The target is a DUF4376 domain-containing protein from the Rhizobium/Agrobacterium group. Its binding site is a helical surface with exposed aromatic and aliphatic side chains and several basic residues. The binder is a 69-residue minibinder that lays two helices against it.

Target sequence: MTIQSAQYTPDGNISAVIDEAQMIVPDDFGNRHRQMIADWELSGNVISPFAPPVATKAAVDVERDRRIVDGFTFEDVFYQTRAEDRENIAGAKSAATDAIALGALPGDFSWRKLLDPNGPETFAWIAADNSIHPMDAQTVVRFGYAALAHKEAHIFAARQIKNLSPIPADYATNASYWP

Starting binder: SKEEELEELEEEIIEAGEEILDLMIELAENGKTPEERPEIEKEIAEMLEEFEELIEQFWELDEEEDKEE

In silico complex, binder last:
Amino acid sequence: MTIQSAQYTPDGNISAVIDEAQMIVPDDFGNRHRQMIADWELSGNVISPFAPPVATKAAVDVERDRRIVDGFTFEDVFYQTRAEDRENIAGAKSAATDAIALGALPGDFSWRKLLDPNGPETFAWIAADNSIHPMDAQTVVRFGYAALAHKEAHIFAARQIKNLSPIPADYATNASYWP
Amino acid sequence: SKEEELEELEEEIIEAGEEILDLMIELAENGKTPEERPEIEKEIAEMLEEFEELIEQFWELDEEEDKEE
């Protein structure tokens, strides 16, 4: 029988891999597996102390990025923000500012036609639930700002977490750290 | 230093975002004439470009700081 690893659990037992099988072993020398671990220790091995996964700055950045791509709410509607969605929002924002400079007015849902005669009769954005939301150019500008503010808020929240000593182990699950 | 650059960028981002919001509120709440609205809309567009660029600079610098060199 080969002991491959052993680590204390928070409740004082031992999580071990023995012959490729993971098992929980009582820290009780009457237990046969605990005696095998003791022999393994005598061979120069160490039962690792209980250590929750260490939160790193890189791990916080991964969680930040997950939350950025998760979506955001704009005027009570939830929109997707995958990388391609964010590129499309930035492009639409720029087009909308150009259309406004060409005279697009509030309530004009065909504003894209000022830039491209093949533009839609009704410019709209598809929400995460597939509902369709017409937007005039002025709303697209506000939508583009909201998308940037969503990114900003998460980048700042992540930096605040990374500046804590130690970085909290619950950074990913504690909503109070995030916008 | 990088930390000082990040702090300066953070302040610029906050200021740009607050100005964009102030301009949007002014546009929504006022009786601005058809002549006045385009000037405010142009300023919003310019501030949005700056806001986006500053956020990208902050994001890139912050990630560089996370790496040990």
């Amino acid at each position: 029988m080969t002991i491959q690893s052993a680590q204390y659990t928070p409740d004082g037992n031992i999580s071990a891999v023995i012959d490729e099988a993971q098992m929980i072993v009582p820290d009780d020398f009457g237990n046969r597996h605990r005696q095998m671990i003791a022999d393994w220790e005598l061979s120069g091995n160490v039962i690792s102390p209980f250590a929750p996964p260490v939160a790193t700055k890189a791990a916080v950045d991964v969680e930040r990025d997950r939350r950025i791509v998760d979506g955001f709410t704009f005027e009570d509607v939830f929109y997707q923000t995958r990388a391609e969605d964010r590129e499309n929002i930035a492009g639409a924002k720029s087009a909308a500012t150009d259309a406004i400079a060409l005279g697009a007015l509030p309530g004009d849902f065909s504003w894209r036609k000022l830039l491209d005669p093949n533009g839609p009769e009704t410019f709209a954005w598809i929400a995460a639930d597939n509902s369709i939301h017409p937007m005039d150019a002025q709303t697209v500008v506000r939508f583009g700002y909201a998308a940037l503010a969503h990114k900003e808020a998460h980048i700042f929240a992540a930096r605040q977490i990374k500046n804590l000593s130690p970085i909290p182990a619950d950074y990913a699950t504690n909503a109070s750290y995030w916008p | 230093s990088k930390e000082e650059e990040l702090e300066e960028l953070e302040e610029e981002i906050i200021e740009a975002g607050e100005e964009i919001l102030d301009l949007m509120i002014e546009l929504a709440e006022n009786g601005k004439t058809p002549e006045e609205r385009p000037e405010i809309e142009k300023e919003i567009a310019e501030m949005l470009e700056e806001f986006e660029e500053l956020i990208e600079q902050f994001w890139e610098l912050d990630e560089e700081e996370d790496k040990e060199e």

Every structure and every effect on binding described here comes from computation, not experiment.

At the start, the binder's first helix runs past target Phe156 and Tyr145. Its second crosses target Ile100, Thr97, Leu148 and Ile155, ending in acidic residues near target Arg64, Arg159 and Lys162. Each candidate makes several replacements in the template, the best binder so far, so their individual effects can only be inferred.

If Glu10Met, Glu41Leu, Glu52Ile and Asp66His go ahead, the template is predicted to remain by far the better binder. Met10 and Leu41 merely keep the existing contacts with target Phe156 and Ile100. Ile52 and His66 give up salt bridges to target Lys93 and Lys162, so charge pairing is lost with little new packing in return.

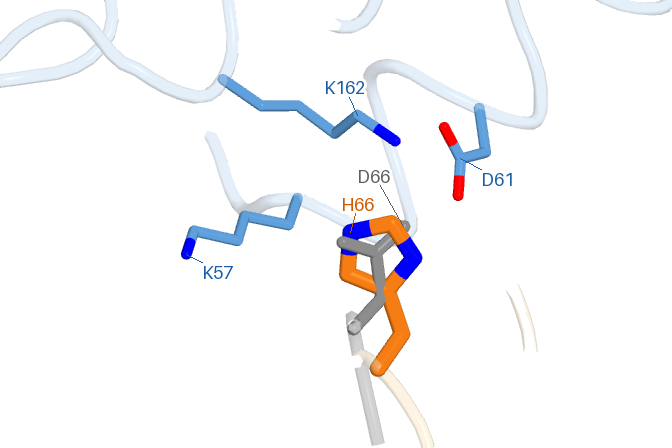
Asp66His beside target Lys57, Asp61 and Lys162, with the old side chain gray, the new one orange and the target's residues blue. Each close-up shows one of several predicted models, with close polar atoms joined by dashes; the discussion ignores those that don't recur across predictions.

Ile14Lys, Ile44Val, Ile55Gln and Glu65Ala versus the template: weaker predicted binding. Binder Ile55 rests on target Leu148, Lys151 and Glu152. Glutamine hydrogen-bonds to the Leu148 backbone but leaves the other two, probably a poor trade for nonpolar coverage. Ala65 also drops a salt bridge to target Arg159.

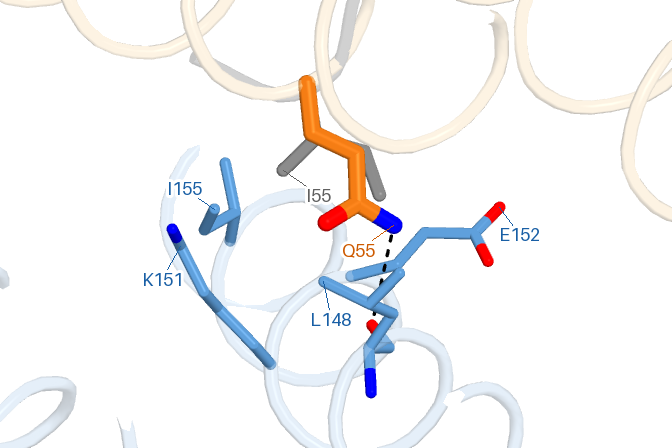
Ile55Gln with target Leu148, Lys151, Glu152 and Ile155.

For binding to the target, the combination of Glu3Ala, Met24Ile, Glu52Ala and Phe58Tyr is predicted to be detrimental. The alanines remove salt bridges to target Arg159 and Lys93. Tyr58 keeps the old ring's contacts with target Ile155 and Phe156 but here misses Arg159, while Ile24 packs much as methionine does.

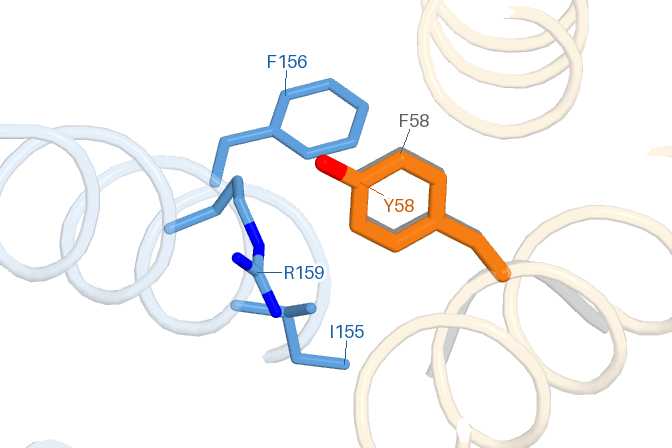
Phe58Tyr with target Ile155, Phe156 and Arg159.

If Glu3Arg, Arg37Lys, Ile44Met and Phe58Thr are made, the template is expected to bind much better than the candidate. Threonine only grazes target Ile155 and Phe156, apparently too short to stand in for a ring. Arg3 hydrogen-bonds to target Asn163, but forfeits the Arg159 bridge and brings positive charge near target Lys57.

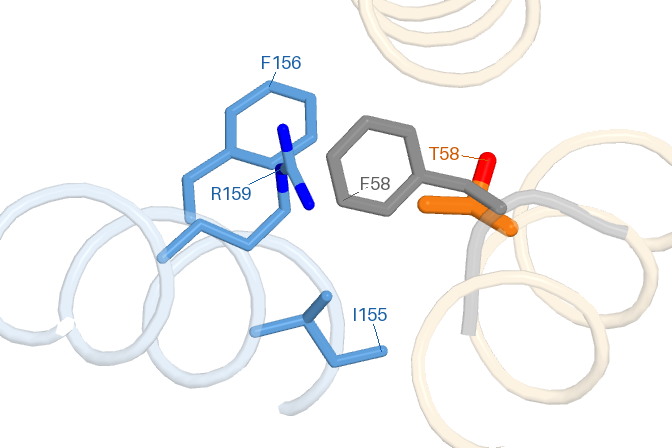
Phe58Thr with target Ile155, Phe156 and Arg159.

Against the template, Glu3Asn, Phe51Ser, Ile55Thr and Glu65Pro give weaker modelled binding. Ser51 and Thr55 both hydrogen-bond to target Glu152, yet the ring that covered target Tyr145 and Leu148 is gone. The new bonds seem not to repay that loss. Binder positions 62 and 65 also lose their bridges to target Arg159.

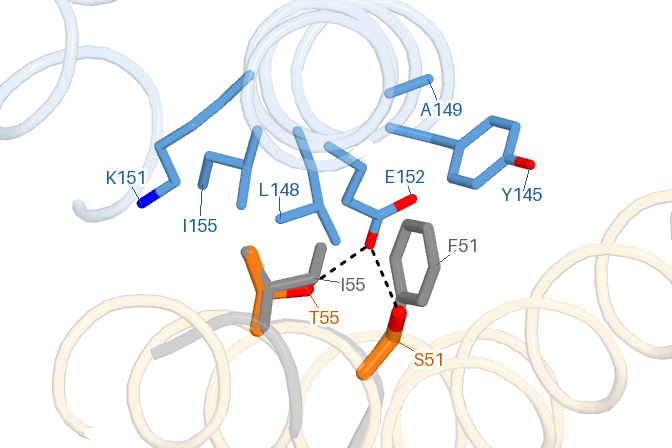
Ile55Thr and Phe51Ser with target Tyr145, Leu148 and Glu152.

Together, Glu3Pro, Arg37His, Glu52Ala and Glu65Leu are predicted to be neutral for binding. Positions 3 and 65 release target Arg159, and position 52 releases target Lys93 while still touching Leu148. Binder Asp66 picks up salt bridges to target Lys57 and Arg159, which may compensate. The original bridges thus look dispensable.

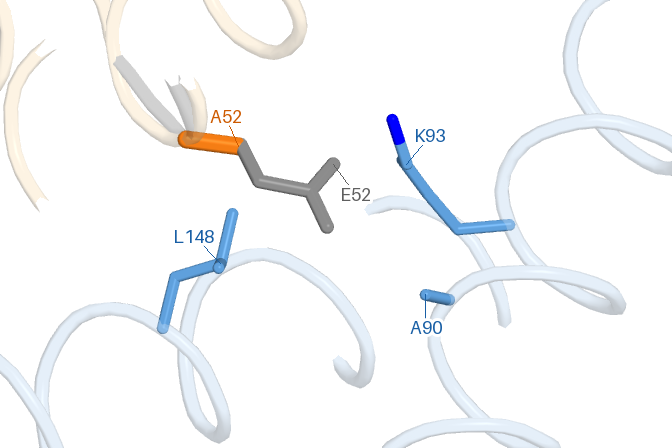
Glu52Ala with target Ala90, Lys93 and Leu148.

With Leu21Phe, Glu41Phe, Glu49Leu and Ile55Leu, the template is predicted to remain the better binder. Phe41 extends from target Ile100 to Gln138 and Val141, but binder positions 21 and 51 both lose target Tyr145. Leu55 shifts from target Leu148 toward Ile155. Shape appears to matter as well as hydrophobicity.

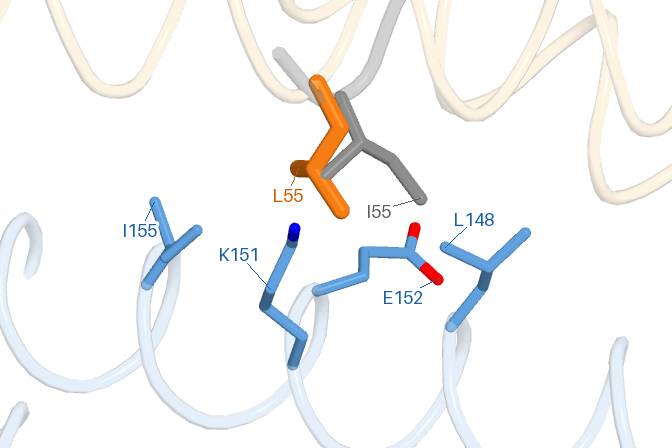
Ile55Leu with target Leu148, Lys151, Glu152 and Ile155.

Glu3Asp, Glu10Asn, Phe51Tyr and Glu56Ser versus the template: weaker, by computation. Tyr51 retains target Tyr145 and Leu148, exchanging Glu152 for Ala149. The clearer losses are electrostatic, since the shorter Asp3 hardly reaches target Arg159 and Ser56 abandons the salt bridge to target Lys151.

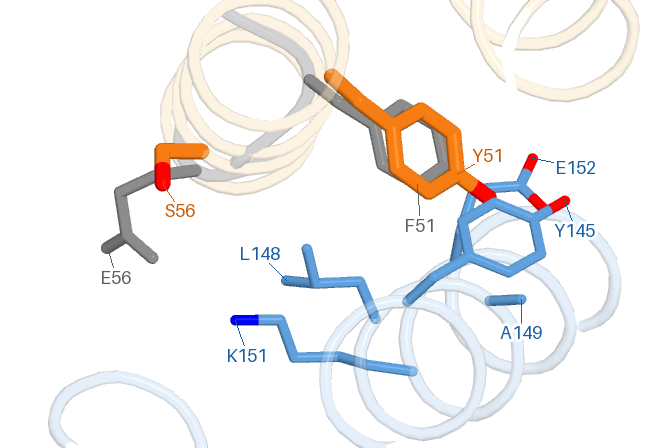
Phe51Tyr and Glu56Ser with target Tyr145, Leu148, Ala149 and Lys151.

For predicted binding, the set Ile20Val, Glu49Gln, Glu52Arg and Phe58Leu is strongly detrimental. No reliable bound arrangement emerges, so only the old contacts offer clues. The set shrinks side chains that lie on target Tyr145 and Phe156, and puts a positive charge where glutamate pairs with target Lys93.

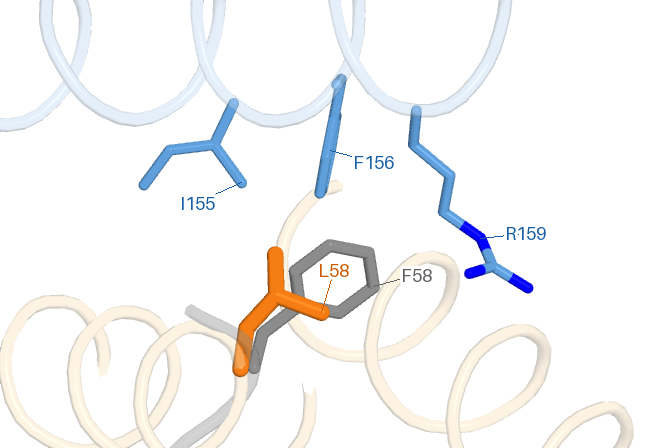
Phe58Leu, laid onto the template's pose, with target Ile155, Phe156 and Arg159.

If Glu10Lys, Ile20Gln, Leu21Arg and Ala45Val go ahead, the template is expected to stay far ahead as a binder. Gln20 still meets target Tyr145, though with a polar side chain, and Arg21 leaves it. Val45 touches target Thr97 just as alanine does, so its extra bulk finds no new partner and may crowd the interface.

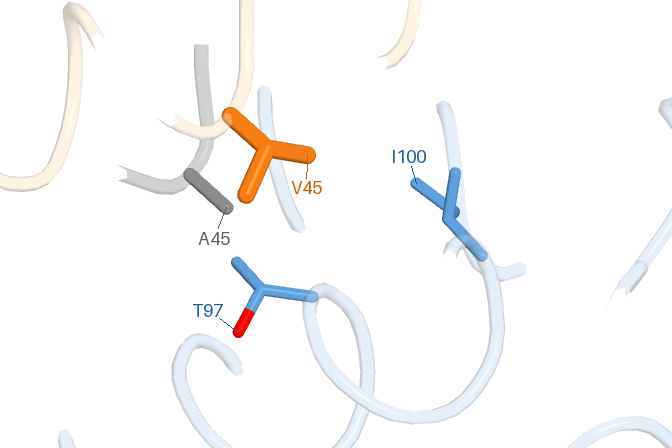
Ala45Val with target Thr97 and Ile100.

Compared with the template, Glu3Ser, Glu10Phe, Glu49Gln and Glu56Gln give about equivalent predicted binding. Phe10 lies on target Phe156, as glutamate does. Positions 3 and 56 lose their bridges to target Arg159 and Lys151, while binder Asp62 and Asp66 make new bonds to Arg159, perhaps offsetting the loss.

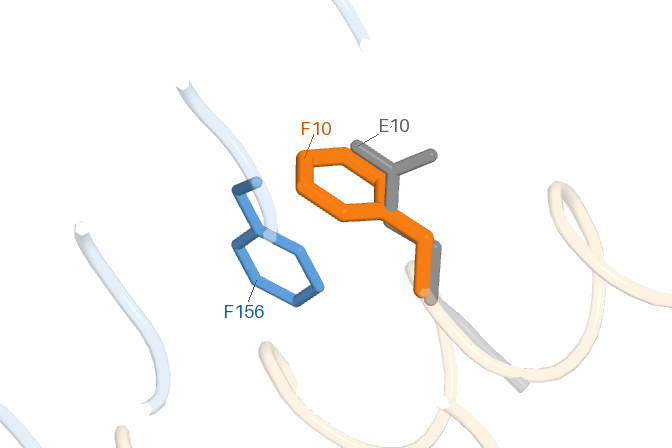
Glu10Phe with target Phe156.

For binding to the target, the combination of Glu10His, Ile13Thr, Glu41Asn and Phe58Tyr is predicted to be beneficial. Histidine keeps the contact with target Phe156 and adds a hydrogen bond to target Glu152, which Thr13 still touches. Asn41 likewise stays on target Ile100 while bonding to the backbone of Thr97. Tyr58 covers target Ile155, Phe156 and Arg159.

The gain comes despite lost bridges at binder positions 3 and 52. Since Phe58Tyr also occurs in a weaker candidate, hydrogen bonds added on top of existing packing are the more plausible explanation. This candidate becomes the template.

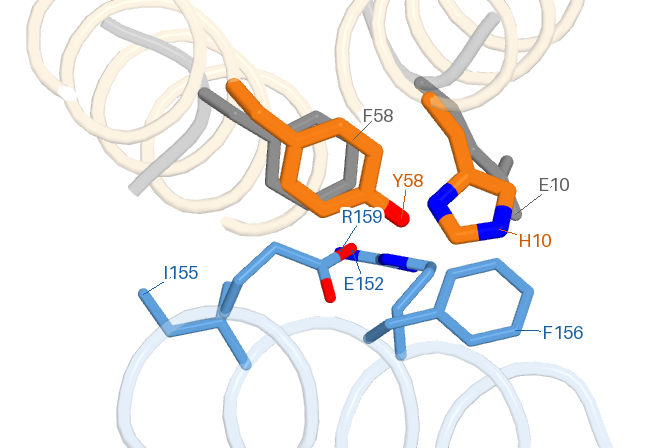
Phe58Tyr and Glu10His with target Glu152, Ile155, Phe156 and Arg159.

If Leu21Gln, Glu35His, Pro38Lys and Phe51Tyr are added, the template is predicted to be outperformed. Gln21 preserves leucine's packing on target Tyr145 and also hydrogen-bonds to it, as an amide can with a tyrosine hydroxyl. Tyr51 keeps target Tyr145, Leu148 and Ala149. His35 makes no lasting contact and Lys38 only brushes target Ala101. Gln21 is the most visible gain, though it is not tested alone. All four replacements pass into the template.

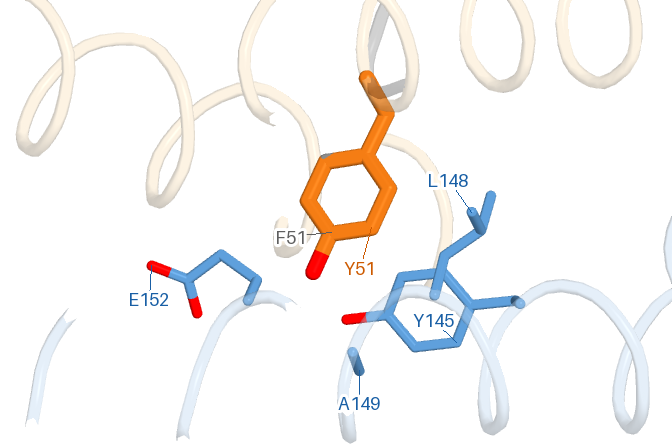
Phe51Tyr with target Tyr145, Leu148, Ala149 and Glu152.

Thr13Val, Ile20Phe, Glu56Lys and Asp66Glu versus this template: weaker modelled binding. Binder Asp66 now bridges target Lys57, Arg159 and Lys162, whereas the longer glutamate keeps only the Lys162 bridge. Lys56 cannot pair with target Lys151. Phe20 reaches target Val141, but binder Met24 loses Tyr145, and bridges regained elsewhere do not make up the difference.

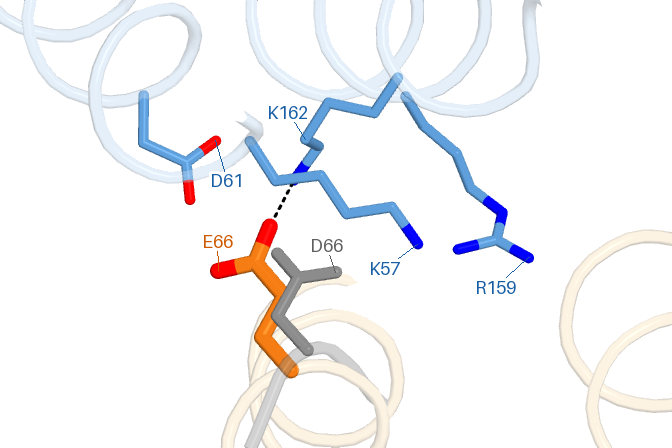
Asp66Glu with target Lys57, Asp61, Arg159 and Lys162.

Taken together, Leu48Glu, Ile55Glu, Glu56Tyr and Asp62Pro are predicted to be highly detrimental to binding. The complex cannot be modelled with confidence. The replacements put charges where nonpolar side chains cover target Tyr145 and Leu148. Proline may also disturb the helix, and it removes the carboxylate that pairs with target Arg64, Arg159 and Lys162.

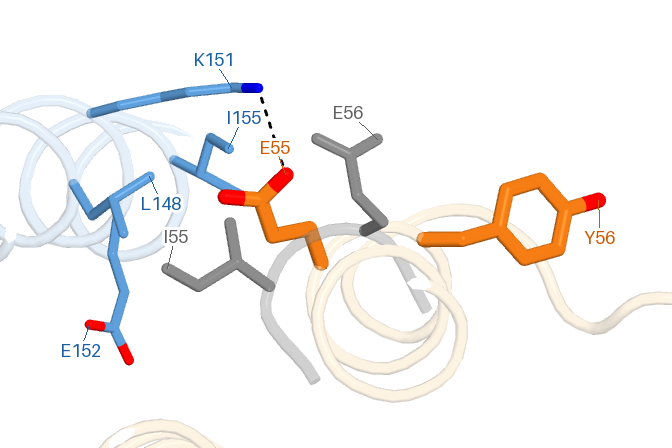
Ile55Glu and Glu56Tyr with target Leu148, Lys151, Glu152 and Ile155.

Should Leu6Asn, Gly17Ala, Ala45Leu and Asp66Glu go ahead, the template is expected to remain much the better binder. Again no dependable placement is found. Binder Gly17 faces target Tyr145 and binder Ala45 sits against target Thr97, so enlarging them may keep the helices from seating closely.

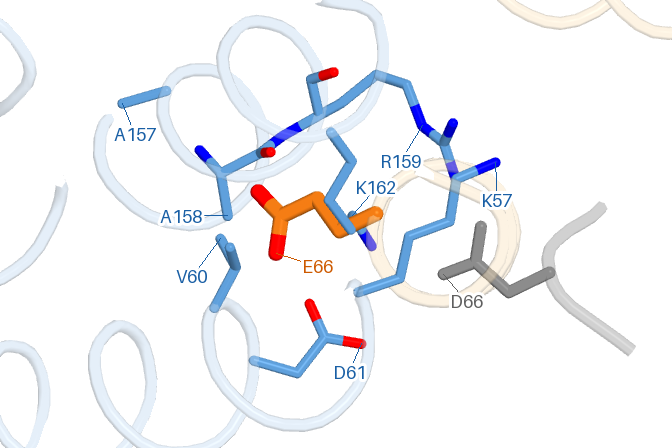
Asp66Glu, laid onto the template's pose, with target Lys57, Asp61, Arg159 and Lys162.

Gly17Asn, Ala45Val, Glu56Gln and Asp62Glu versus the template: far weaker predicted binding. Asn17 gains a hydrogen bond to target Tyr145, and Glu62 preserves aspartate's salt bridges. However, binder His10 loses its bond to target Glu152, Asp66 its bridge to target Arg159, and position 56 its bridge to target Lys151. These changes hardly explain so large a drop; crowding at positions 17 and 45 is a possibility.

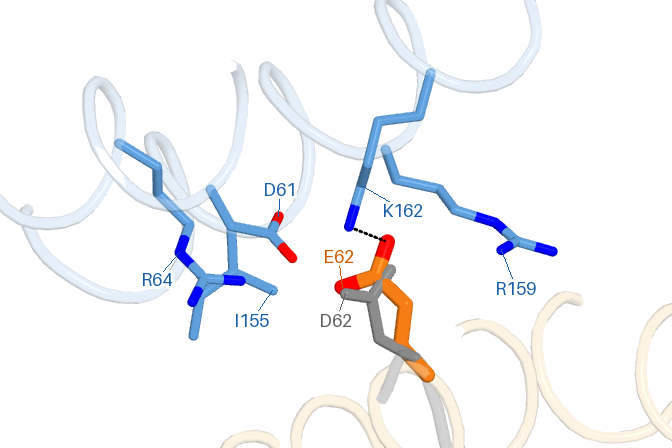
Asp62Glu with target Asp61, Arg64, Arg159 and Lys162.

For binding, the set Met24Asp, Lys38Arg, Ala45Leu and Asp66Pro is computed to be strongly detrimental. Methionine spans target Val141, Arg142 and Tyr145, but aspartate only skims Arg142 despite their opposite charges. Pro66 loses all lasting target contact, and Leu45 again adds bulk against target Thr97.

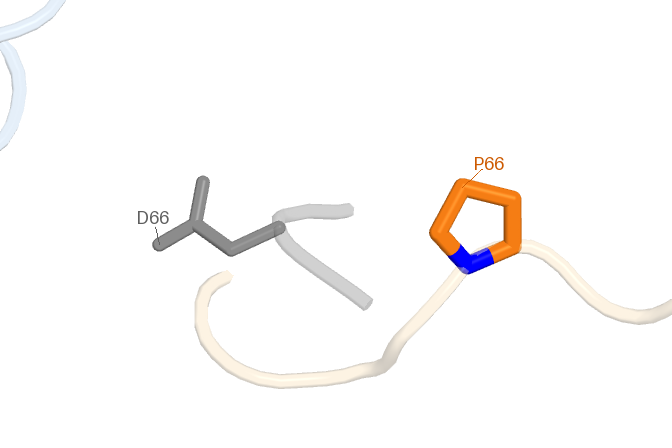
Asp66Pro, with the template laid onto the new pose and no target residue near enough to be drawn.

The best design overall carries Glu10His, Ile13Thr, Leu21Gln, Glu35His, Pro38Lys, Glu41Asn, Phe51Tyr and Phe58Tyr. It is predicted to bind better than the starting binder, with a confidently modelled interface.

Final binder: SKEEELEELHEETIEAGEEIQDLMIELAENGKTPHERKEINKEIAEMLEEYEELIEQYWELDEEEDKEE

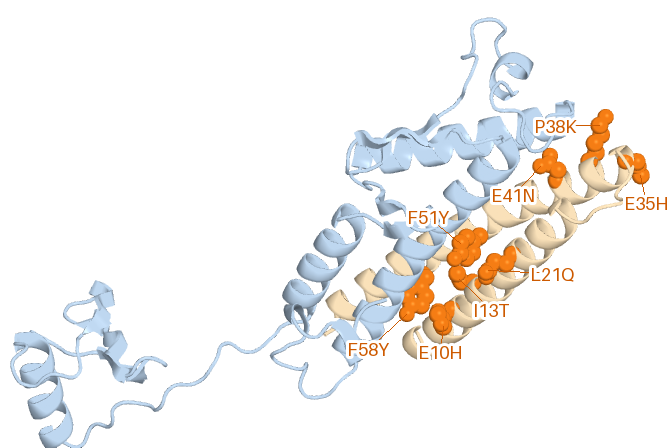
The final complex, with the target pale blue, the binder pale orange and side chains that differ from the start as orange spheres.

The predictions favor a well-covered nonpolar centre. Binder Ile20, Met24 and Leu48 surround target Tyr145, an aromatic ring at 51 spans Tyr145 and Leu148, and isoleucine suits position 55 beside it. Another ring at 58, with Trp59, covers the area around target Ile155. Around this centre they favor polar side chains that pack and hydrogen-bond at once: His10 at target Phe156 and Glu152, Gln21 at Tyr145, and Asn41 at Ile100 and Thr97. Aspartates at binder positions 62 and 66 suit the basic cluster of target Lys57, Arg64, Arg159 and Lys162, while the glutamates at 3, 52 and 65 appear expendable.

With the caution that no replacement is tested alone, the predictions argue against enlarging binder Gly17 or Ala45, shrinking the rings at 51 and 58, placing charge in the nonpolar centre, or giving up packing to gain a hydrogen bond.